The target is the copper resistance protein CopC from Mycolicibacterium.

Target sequence: MASTFWTAAAGTAAAHTALVNSDPVEQSSVPVPPTAITLTFNEDINATFANVVLNDSAGRNWISTTPQIQGPTLTVTVGPDQPTNGEYTVGYRVLSADGHPVSGSYTFTIDAGFTENAPTSPPTGSTAPT

Starting minibinder: SISEAEYKRIPREVNTELAGRTKALIAALKRALANGDGPPDELRGQIAFAQKQLRDLQDENIVLSQ

In silico complex, binder last:
Amino acid sequence: MASTFWTAAAGTAAAHTALVNSDPVEQSSVPVPPTAITLTFNEDINATFANVVLNDSAGRNWISTTPQIQGPTLTVTVGPDQPTNGEYTVGYRVLSADGHPVSGSYTFTIDAGFTENAPTSPPTGSTAPT
Amino acid sequence: SISEAEYKRIPREVNTELAGRTKALIAALKRALANGDGPPDELRGQIAFAQKQLRDLQDENIVLSQ
């Protein structure tokens, strides 16, 4: 039963909007707490009837702003407090430009014990792209 | 992955926040209609569409609470 929900939606979704990309990526671990969540759909979405939550394992929602939508892309600001380390669940519901609801959820992890101090340039000795 | 309890709570929370914003939108559109702030047929259509979205959100949350 549960194993066919996503498959059935995909099988009947010839005209349905679906999530095709996210930042942070589903099931990833990020070394810096995000300041925004970005969702990209395969079609344009309605600017008015969209919501996203970012819940930690205790159920706190770390999003307090409404989503901003540009075509198929939804962005929501994380905060105002910086999220702590742990597993987070993104839940979303949007309305396609055609008026069809699309909803889902996914997780990612914040593991911000790493600080970015590596140079952005490759080392001089790198000579062979393979 | 998501626990069963969180699986239902997350979509209810999404829908509840969206329903609150949709109620505020309906109120604003009704005020605009009453004040003559825009084409009345378009405002009535927007109100009706938003009311349908609100009903769908509330009905979905009833299902998610069972």

Every structure and binding effect described here is computed, not measured.

Q: Does Arg9→Gln + Glu17→Tyr + Arg21→Trp make the starting design a better or a worse binder?

A: A far worse one, by prediction. In the binder's first helix, Arg9 only grazes the target, Glu17 hydrogen-bonds to target Asn51 and Asn61, and Arg21 to target Asn51 and the Ala50 backbone. The variant cannot be placed reliably, perhaps because large rings fit this polar patch poorly. The starting design remains the reference, the running best on which each trial builds.

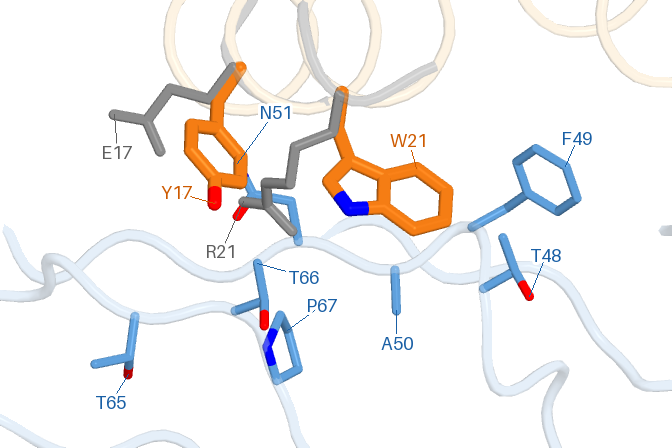
Arg21→Trp and Glu17→Tyr overlaid on the earlier pose near target Ala50, Asn51 and Thr66, with old side chains gray, new ones orange and target residues blue. Throughout, dashed lines are the polar contacts of just the one model drawn; the text goes by what most predictions agree on, which may be fewer bonds.

Q: What happens to binding when the binder carries Leu25→Ile + Leu57→Ala?

A: It is predicted to deteriorate sharply. Leu25 in the first helix rests on target Phe49, and Leu57 in the second on target Arg93. No dependable pose emerges. Isoleucine branches closer to the backbone and alanine has less reach, so either could spoil the packing.

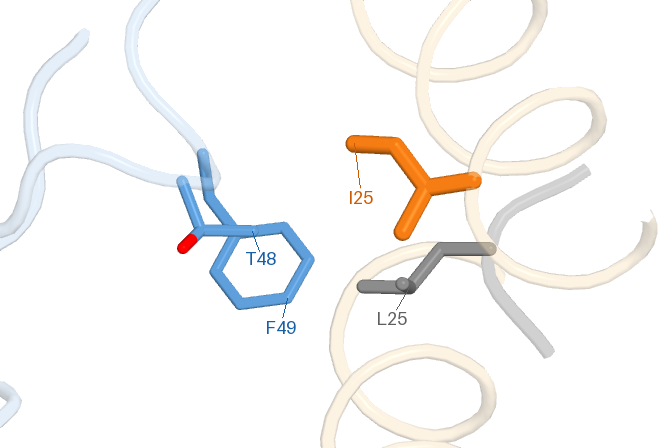
Leu25→Ile beside target Thr48 and Phe49.

Q: Would Glu6→Pro + Ala50→Leu hurt the binder's grip?

A: Yes, the modelled grip weakens greatly, and the pose becomes uncertain. Binder Glu6 has no steady contact, but proline could disturb the first helix. Binder Ala50, in the second, lies against target Phe49, where leucine may be too large.

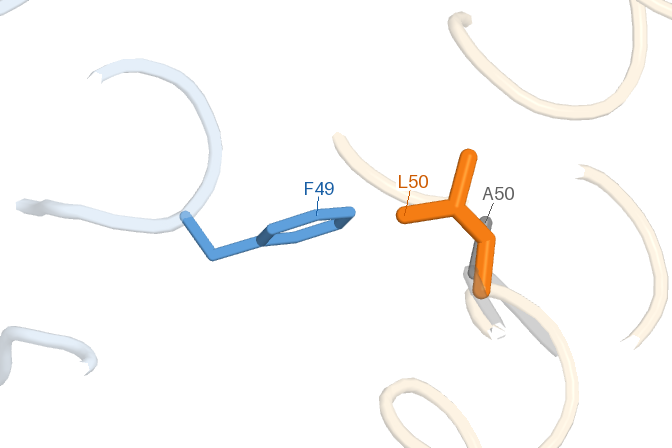
Binder Ala50→Leu overlaid on the earlier pose beside target Phe49.

Q: What is your verdict on Glu13→Gln + Thr16→Ser: a help, a hindrance or neither?

A: A predicted help, and this variant becomes the reference. Both sit in the first helix. Gln13, like the glutamate, lies against target Val53 and hydrogen-bonds to target Asn55, while neither residue at binder position 16 makes steady contact. The contacts do not explain the gain.

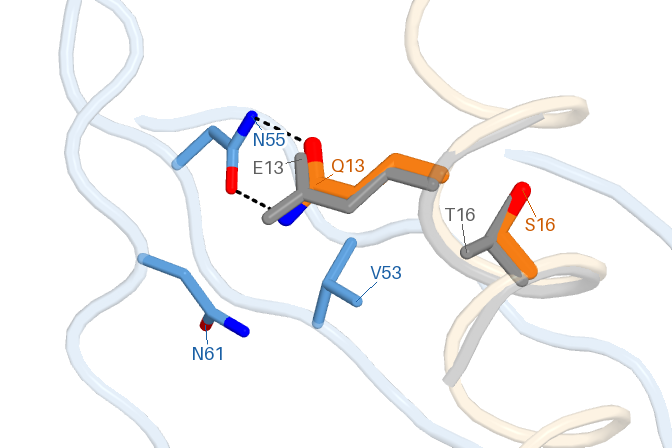
Glu13→Gln and Thr16→Ser with target Val53, Asn55 and Asn61.

Q: After Ile2→Leu + Pro11→Leu + Gln13→Glu, does the binder bind more or less avidly?

A: More avidly, the prediction says, so all three mutations carry forward. In the binder's opening loop, Leu2 settles onto target Thr89, which isoleucine only brushed. Leu11 reaches target Ser103 where proline had no steady partner, and binder Tyr7 now meets target Ser105. Glu13 keeps the glutamine's contacts. Broader coverage of the target's strands may explain the gain, as may removing a proline from the first helix.

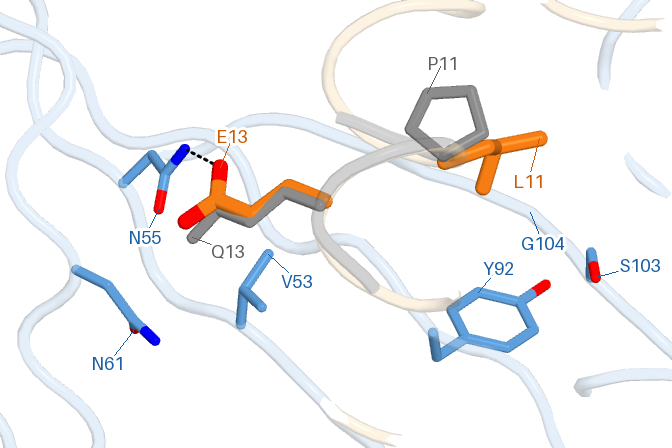
Gln13→Glu and Pro11→Leu with target Val53, Asn55, Ser103 and Gly104.

Q: Would you expect Leu18→Met + Ala50→Gly + Gln53→Glu to loosen the binder's hold?

A: Yes, the computed hold loosens greatly. In the first helix, Met18 keeps target Asn51 but trades the leucine's contacts with target Phe49 and Ala50 for Tyr92 and Arg93. In the second, Gly50 hardly reaches target Phe49, and Glu53 loses target Leu95. Binder Leu2, Glu13 and Val14 also shed contacts. Thinner packing around target Phe49 is a plausible cause.

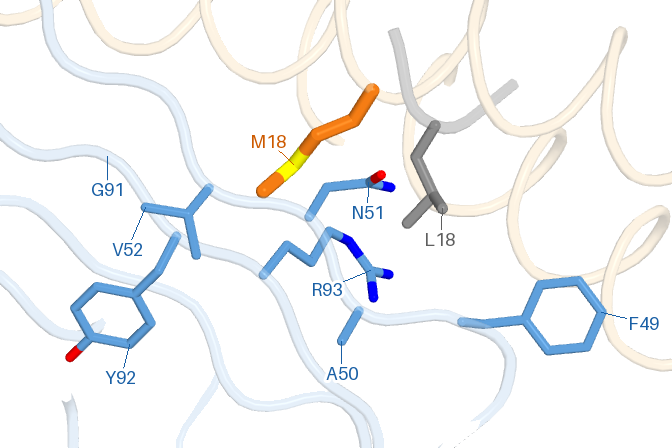
Leu18→Met among target Phe49, Ala50, Asn51, Tyr92 and Arg93.

Q: Is the binder better or worse with Tyr7→Asp + Arg21→Glu + Leu25→Phe?

A: Neither; it is predicted to stay comparable, and the reference stands. Asp7 hydrogen-bonds to target Ser105 where tyrosine leaned on it. Glu21 gives up the arginine's hydrogen bonds and its contact with target Thr66. Phe25 covers target Thr48 as well as Phe49, which binder Thr22 also meets. Gains along the first helix may offset the loss.

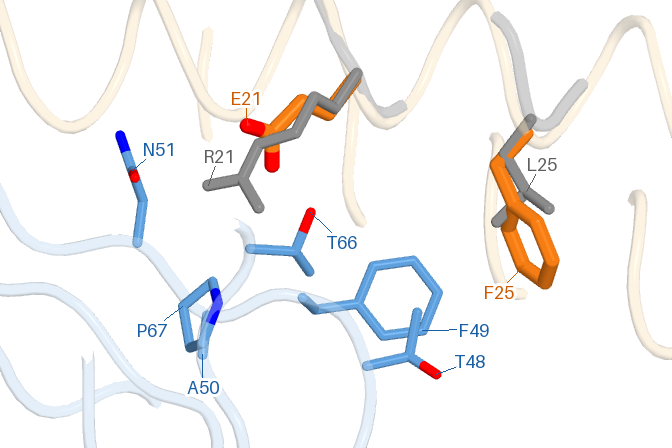
Arg21→Glu and Leu25→Phe with target Thr48, Phe49, Ala50 and Asn51.

Q: How does binding respond to Tyr7→Phe + Phe49→Ala in the binder?

A: It is expected to stay level, so neither is kept. Phe7 lies over target Gly104 as well as Ser105. In the second helix, Ala49 loses target Leu95 and scarcely reaches the target's own Phe49. Either the binder's ring at position 49 contributes little, or Phe7 compensates.

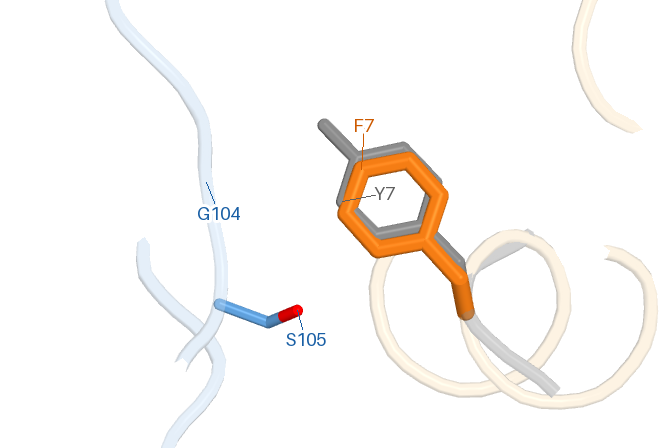
Tyr7→Phe beside target Gly104 and Ser105, with the old binder overlaid on the new pose.

Q: Would Glu13→Asp + Leu18→Phe + Glu60→Lys hurt the grip on the target?

A: Yes, predicted binding is far weaker, with no trustworthy pose. Asp13 may be too short to bond to target Asn55, and Phe18 too bulky for the leucine's place by target Phe49, Ala50 and Asn51. In the second helix, Lys60 puts a positive charge where glutamate formed a salt bridge with target Arg93. Any of these could be responsible.

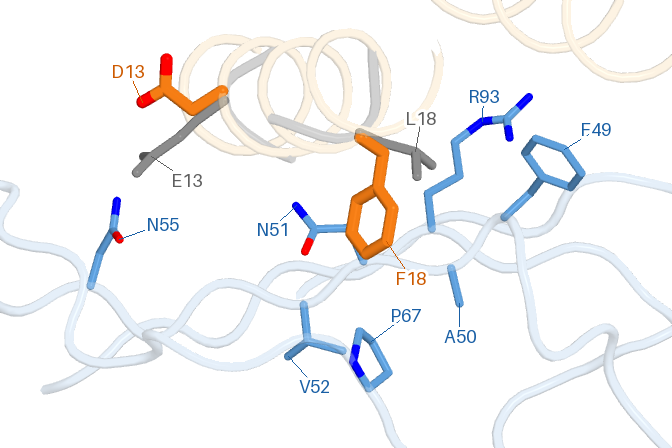
Leu18→Phe and Glu13→Asp overlaid on the earlier pose near target Phe49, Asn51 and Asn55.

Q: Is Val14→Ile + Glu17→Arg + Leu25→Lys a help, a hindrance or neither?

A: A large hindrance in the prediction, which finds no convincing placement. Binder Val14 nestles among target Asn51, Val53, Gly91, Tyr92 and Arg93, where isoleucine may lack room. Arg17 reverses the charge facing target Asn51 and Asn61, and Lys25 replaces a hydrophobic partner of target Phe49 with a charged one.

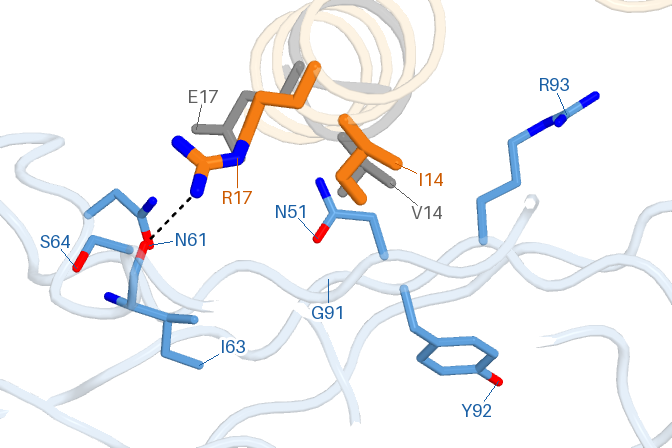
Val14→Ile and Glu17→Arg with target Asn51, Asn61, Gly91, Tyr92 and Arg93.

Q: With Glu13→Lys + Val14→Ser, is the target bound more or less avidly?

A: Far less avidly, as modelled, and the pose is unresolved. Lysine cannot accept a hydrogen bond from target Asn55 as glutamate can, and serine offers little to fill the valine's site against the target's strands. The two effects cannot be separated here.

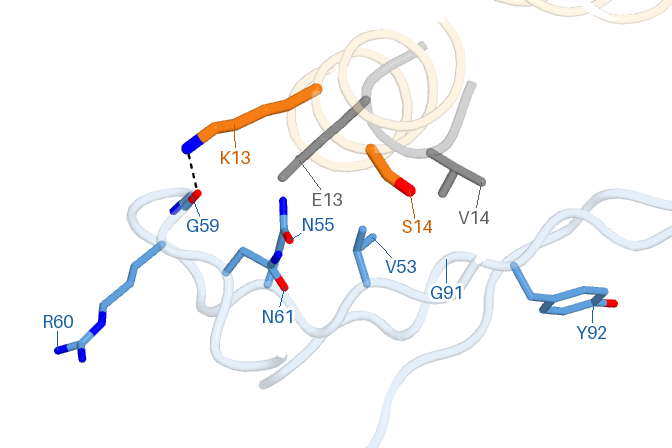
Val14→Ser and Glu13→Lys with target Val53, Asn55, Gly91 and Tyr92.

Q: Should Leu11→Gln + Glu13→Gln loosen the binder's hold?

A: No, the predicted hold tightens, making this the reference. Gln11 exchanges the leucine's contact with target Ser103 for a hydrogen bond to the target Gly104 backbone, a natural partner for an amide. Gln13 keeps target Val53 and Asn55. The new bond may help, but Glu13→Gln also featured in an earlier gain, so the credit is unclear.

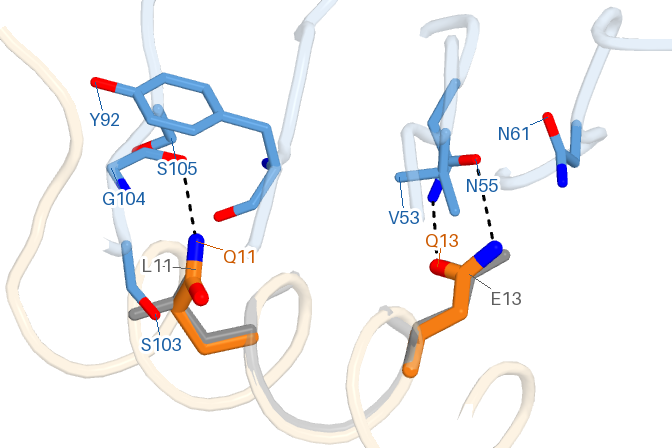
Leu11→Gln and Glu13→Gln with target Val53, Asn55, Ser103 and Gly104.

Q: Does Gln11→Met + Glu17→Gln give a better or a worse binder?

A: Neither; the two designs are predicted to be comparable, and the reference stays. Met11 swaps the bond to target Gly104 for contact with Ser103. Gln17 still bonds to target Asn51 but no longer to Asn61. Binder Ile10 gains target Val53 and Gly91, so packing may be replacing lost hydrogen bonds.

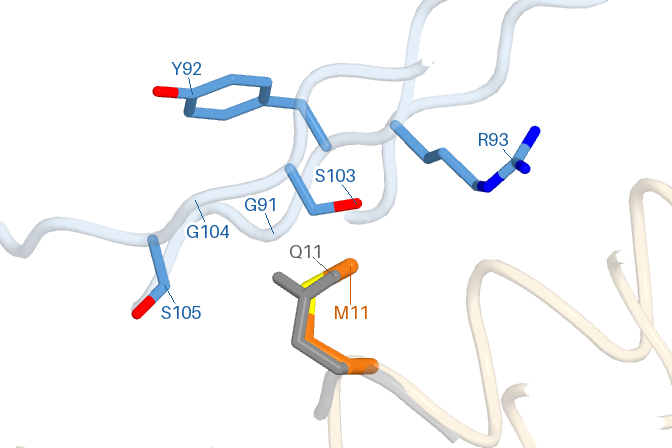
Gln11→Met near target Tyr92, Ser103 and Gly104.

Q: What happens to binding with Gly20→Asp + Pro39→Asp + Gly45→Ala?

A: Computed binding stays level, and none is adopted. These binder positions lie in the first helix, the connecting loop and the second helix, respectively. None touches the target steadily before or after, which probably explains the tolerance.

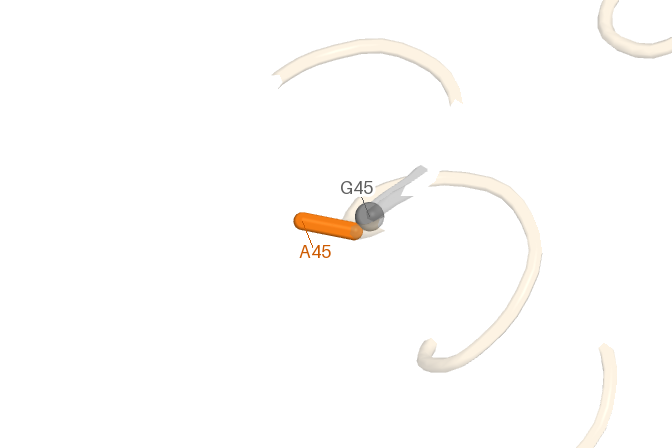
Gly45→Ala, with no target residue close enough to be drawn.

Q: Would Gln11→Asn + Gln13→Asn + Thr22→Met hurt the binder's grip?

A: Yes, it is predicted to weaken greatly. Asparagine keeps the amide but is a carbon shorter: Asn11 loses the bond to target Gly104, and Asn13 loses target Val53 and only skims Asn55. Further along the first helix, Met22 covers target Thr48 and Phe49, where threonine only grazed Phe49, but binder Leu25 loses that ring. Lost reach, crowding or both could be the cause.

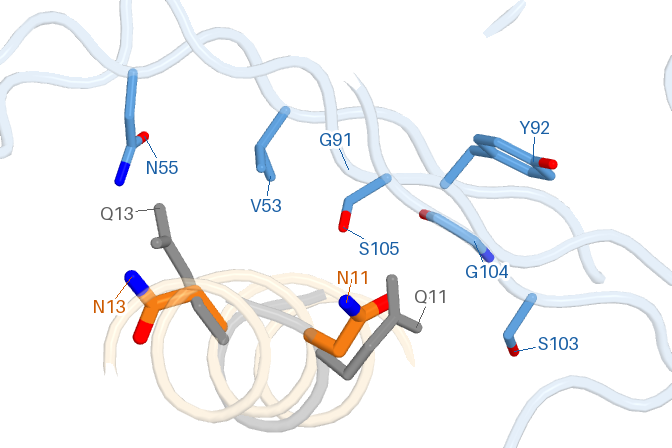
Gln11→Asn and Gln13→Asn with target Val53, Asn55, Ser103 and Gly104.

Q: How would you judge Val14→Thr + Glu60→Asp: help, hindrance or neither?

A: Neither, by prediction, so the reference is unchanged. Thr14, shaped much like valine, retains target Asn51, Tyr92 and Arg93 and the backbone hydrogen bond to Asn51. It loses target Val53 and Gly91, which binder Ile10 picks up. Asp60 packs less against target Arg93 but keeps the salt bridge. Preserving shape and charge seems sufficient.

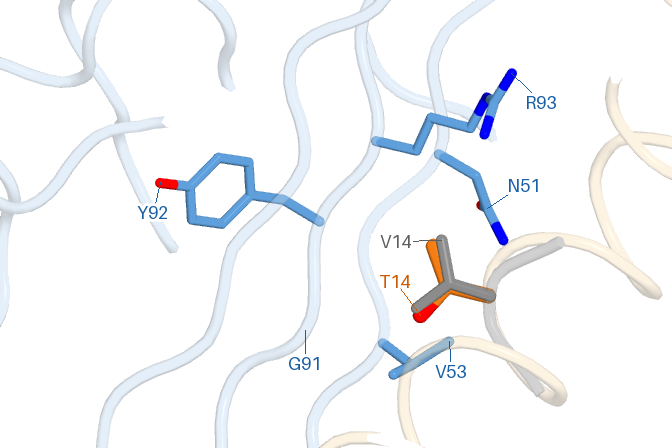
Val14→Thr among target Asn51, Val53, Gly91, Tyr92 and Arg93.

Q: After Phe49→Leu + Leu57→Ser, does the binder bind more or less avidly?

A: Less avidly, the modelling suggests. In the second helix, Leu49 keeps target Phe49 but loses Leu95, and Ser57 no longer reaches target Arg93. Binder Leu18 also leaves target Ala50 for Arg93. Since alanine at binder position 49 was tolerated alongside Phe7, suspicion falls more on Ser57, though it is not tested alone.

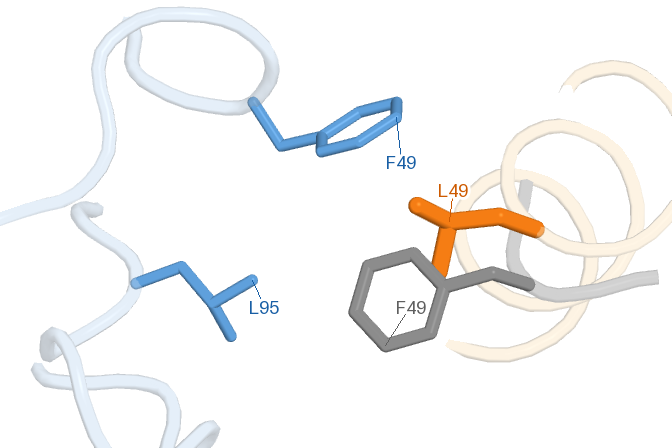
Binder Phe49→Leu beside target Phe49 and Leu95.

Q: Would you expect Leu2→Ile + Gln11→Met + Pro39→Asp to loosen the hold?

A: No, the predicted hold is about the same, and the reference remains. Ile2 keeps target Thr89 but loses Thr107, which the leucine touches in the reference. Met11 again trades target Gly104 for Ser103, and Asp39 has no steady partner. Binder position 11 apparently accepts either packing or a hydrogen bond.

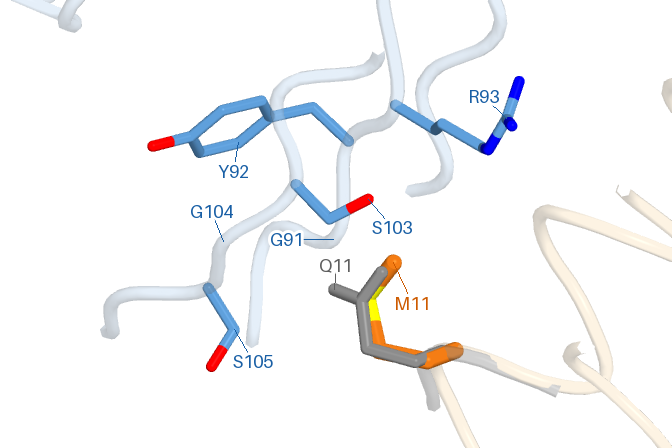
Gln11→Met alongside target Ser103, Gly104 and Ser105.

Q: Does Glu17→Trp + Leu18→Thr + Gln53→Trp turn this into a better or a worse binder?

A: A far worse binder, according to the prediction. Trp17 spreads over target Val53, Asn61, Ile63 and Ser64 without the glutamate's hydrogen bonds, and Trp53 adds target Arg93 and Pro101. Thr18, however, loses target Phe49 and Ala50. Binder Tyr7 and Gln13 shed contacts too, and Val14 loses its backbone bond to target Asn51. The large rings may gain surface while unseating the first helix.

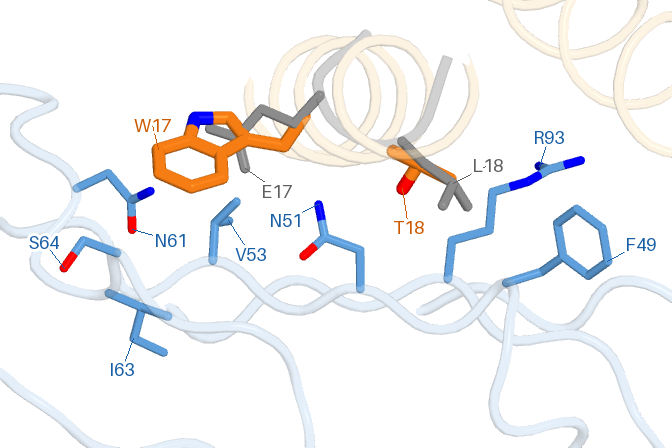
Glu17→Trp and Leu18→Thr with target Phe49, Asn51, Val53 and Asn61.

The best design overall is the reference reached with Leu11→Gln + Glu13→Gln. Relative to the start it carries Ile2→Leu + Pro11→Gln + Glu13→Gln + Thr16→Ser, and it is predicted to bind far better, with a confidently modelled interface.

Final sequence: SLSEAEYKRIQRQVNSELAGRTKALIAALKRALANGDGPPDELRGQIAFAQKQLRDLQDENIVLSQ

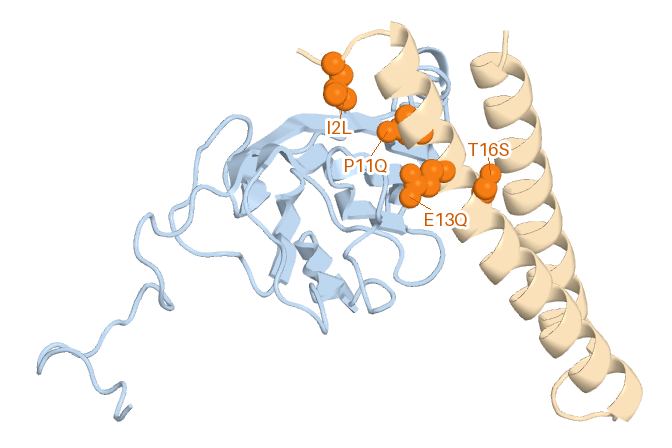
The final complex, with the target pale blue, the binder pale orange and side chains that differ from the start as orange spheres.

The predictions favor a first helix seated closely along the target's strands, though no mutation is tested alone. Binder position 14 suits valine or the similarly shaped threonine, near target Asn51 and Tyr92. Position 13 suits glutamine or glutamate, long enough to cover target Val53 and bond to Asn55, and the same pair serves at position 17, facing target Asn51. Glutamine or methionine at 11 engages target Gly104 or Ser103, while Leu2, Tyr7 and Ile10 extend the interface over target Thr89, Ser105 and Asn55.

Around target Phe49, the favored binder residues are leucine at 18, leucine or phenylalanine at 25, alanine at 50 and glutamine at 53. Target Arg93 is best met by leucine at binder position 57 and an acidic side chain at 60. Binder positions 7, 21 and 49 can vary, at least alongside possibly compensating mutations.

The changes to avoid, each seen only in combinations predicted to bind worse, are shortening the side chain at binder position 13 or 57, replacing Leu18 or Ala50, placing large rings at 17, 21 or 53, and putting positive charge at 13, 17, 25 or 60.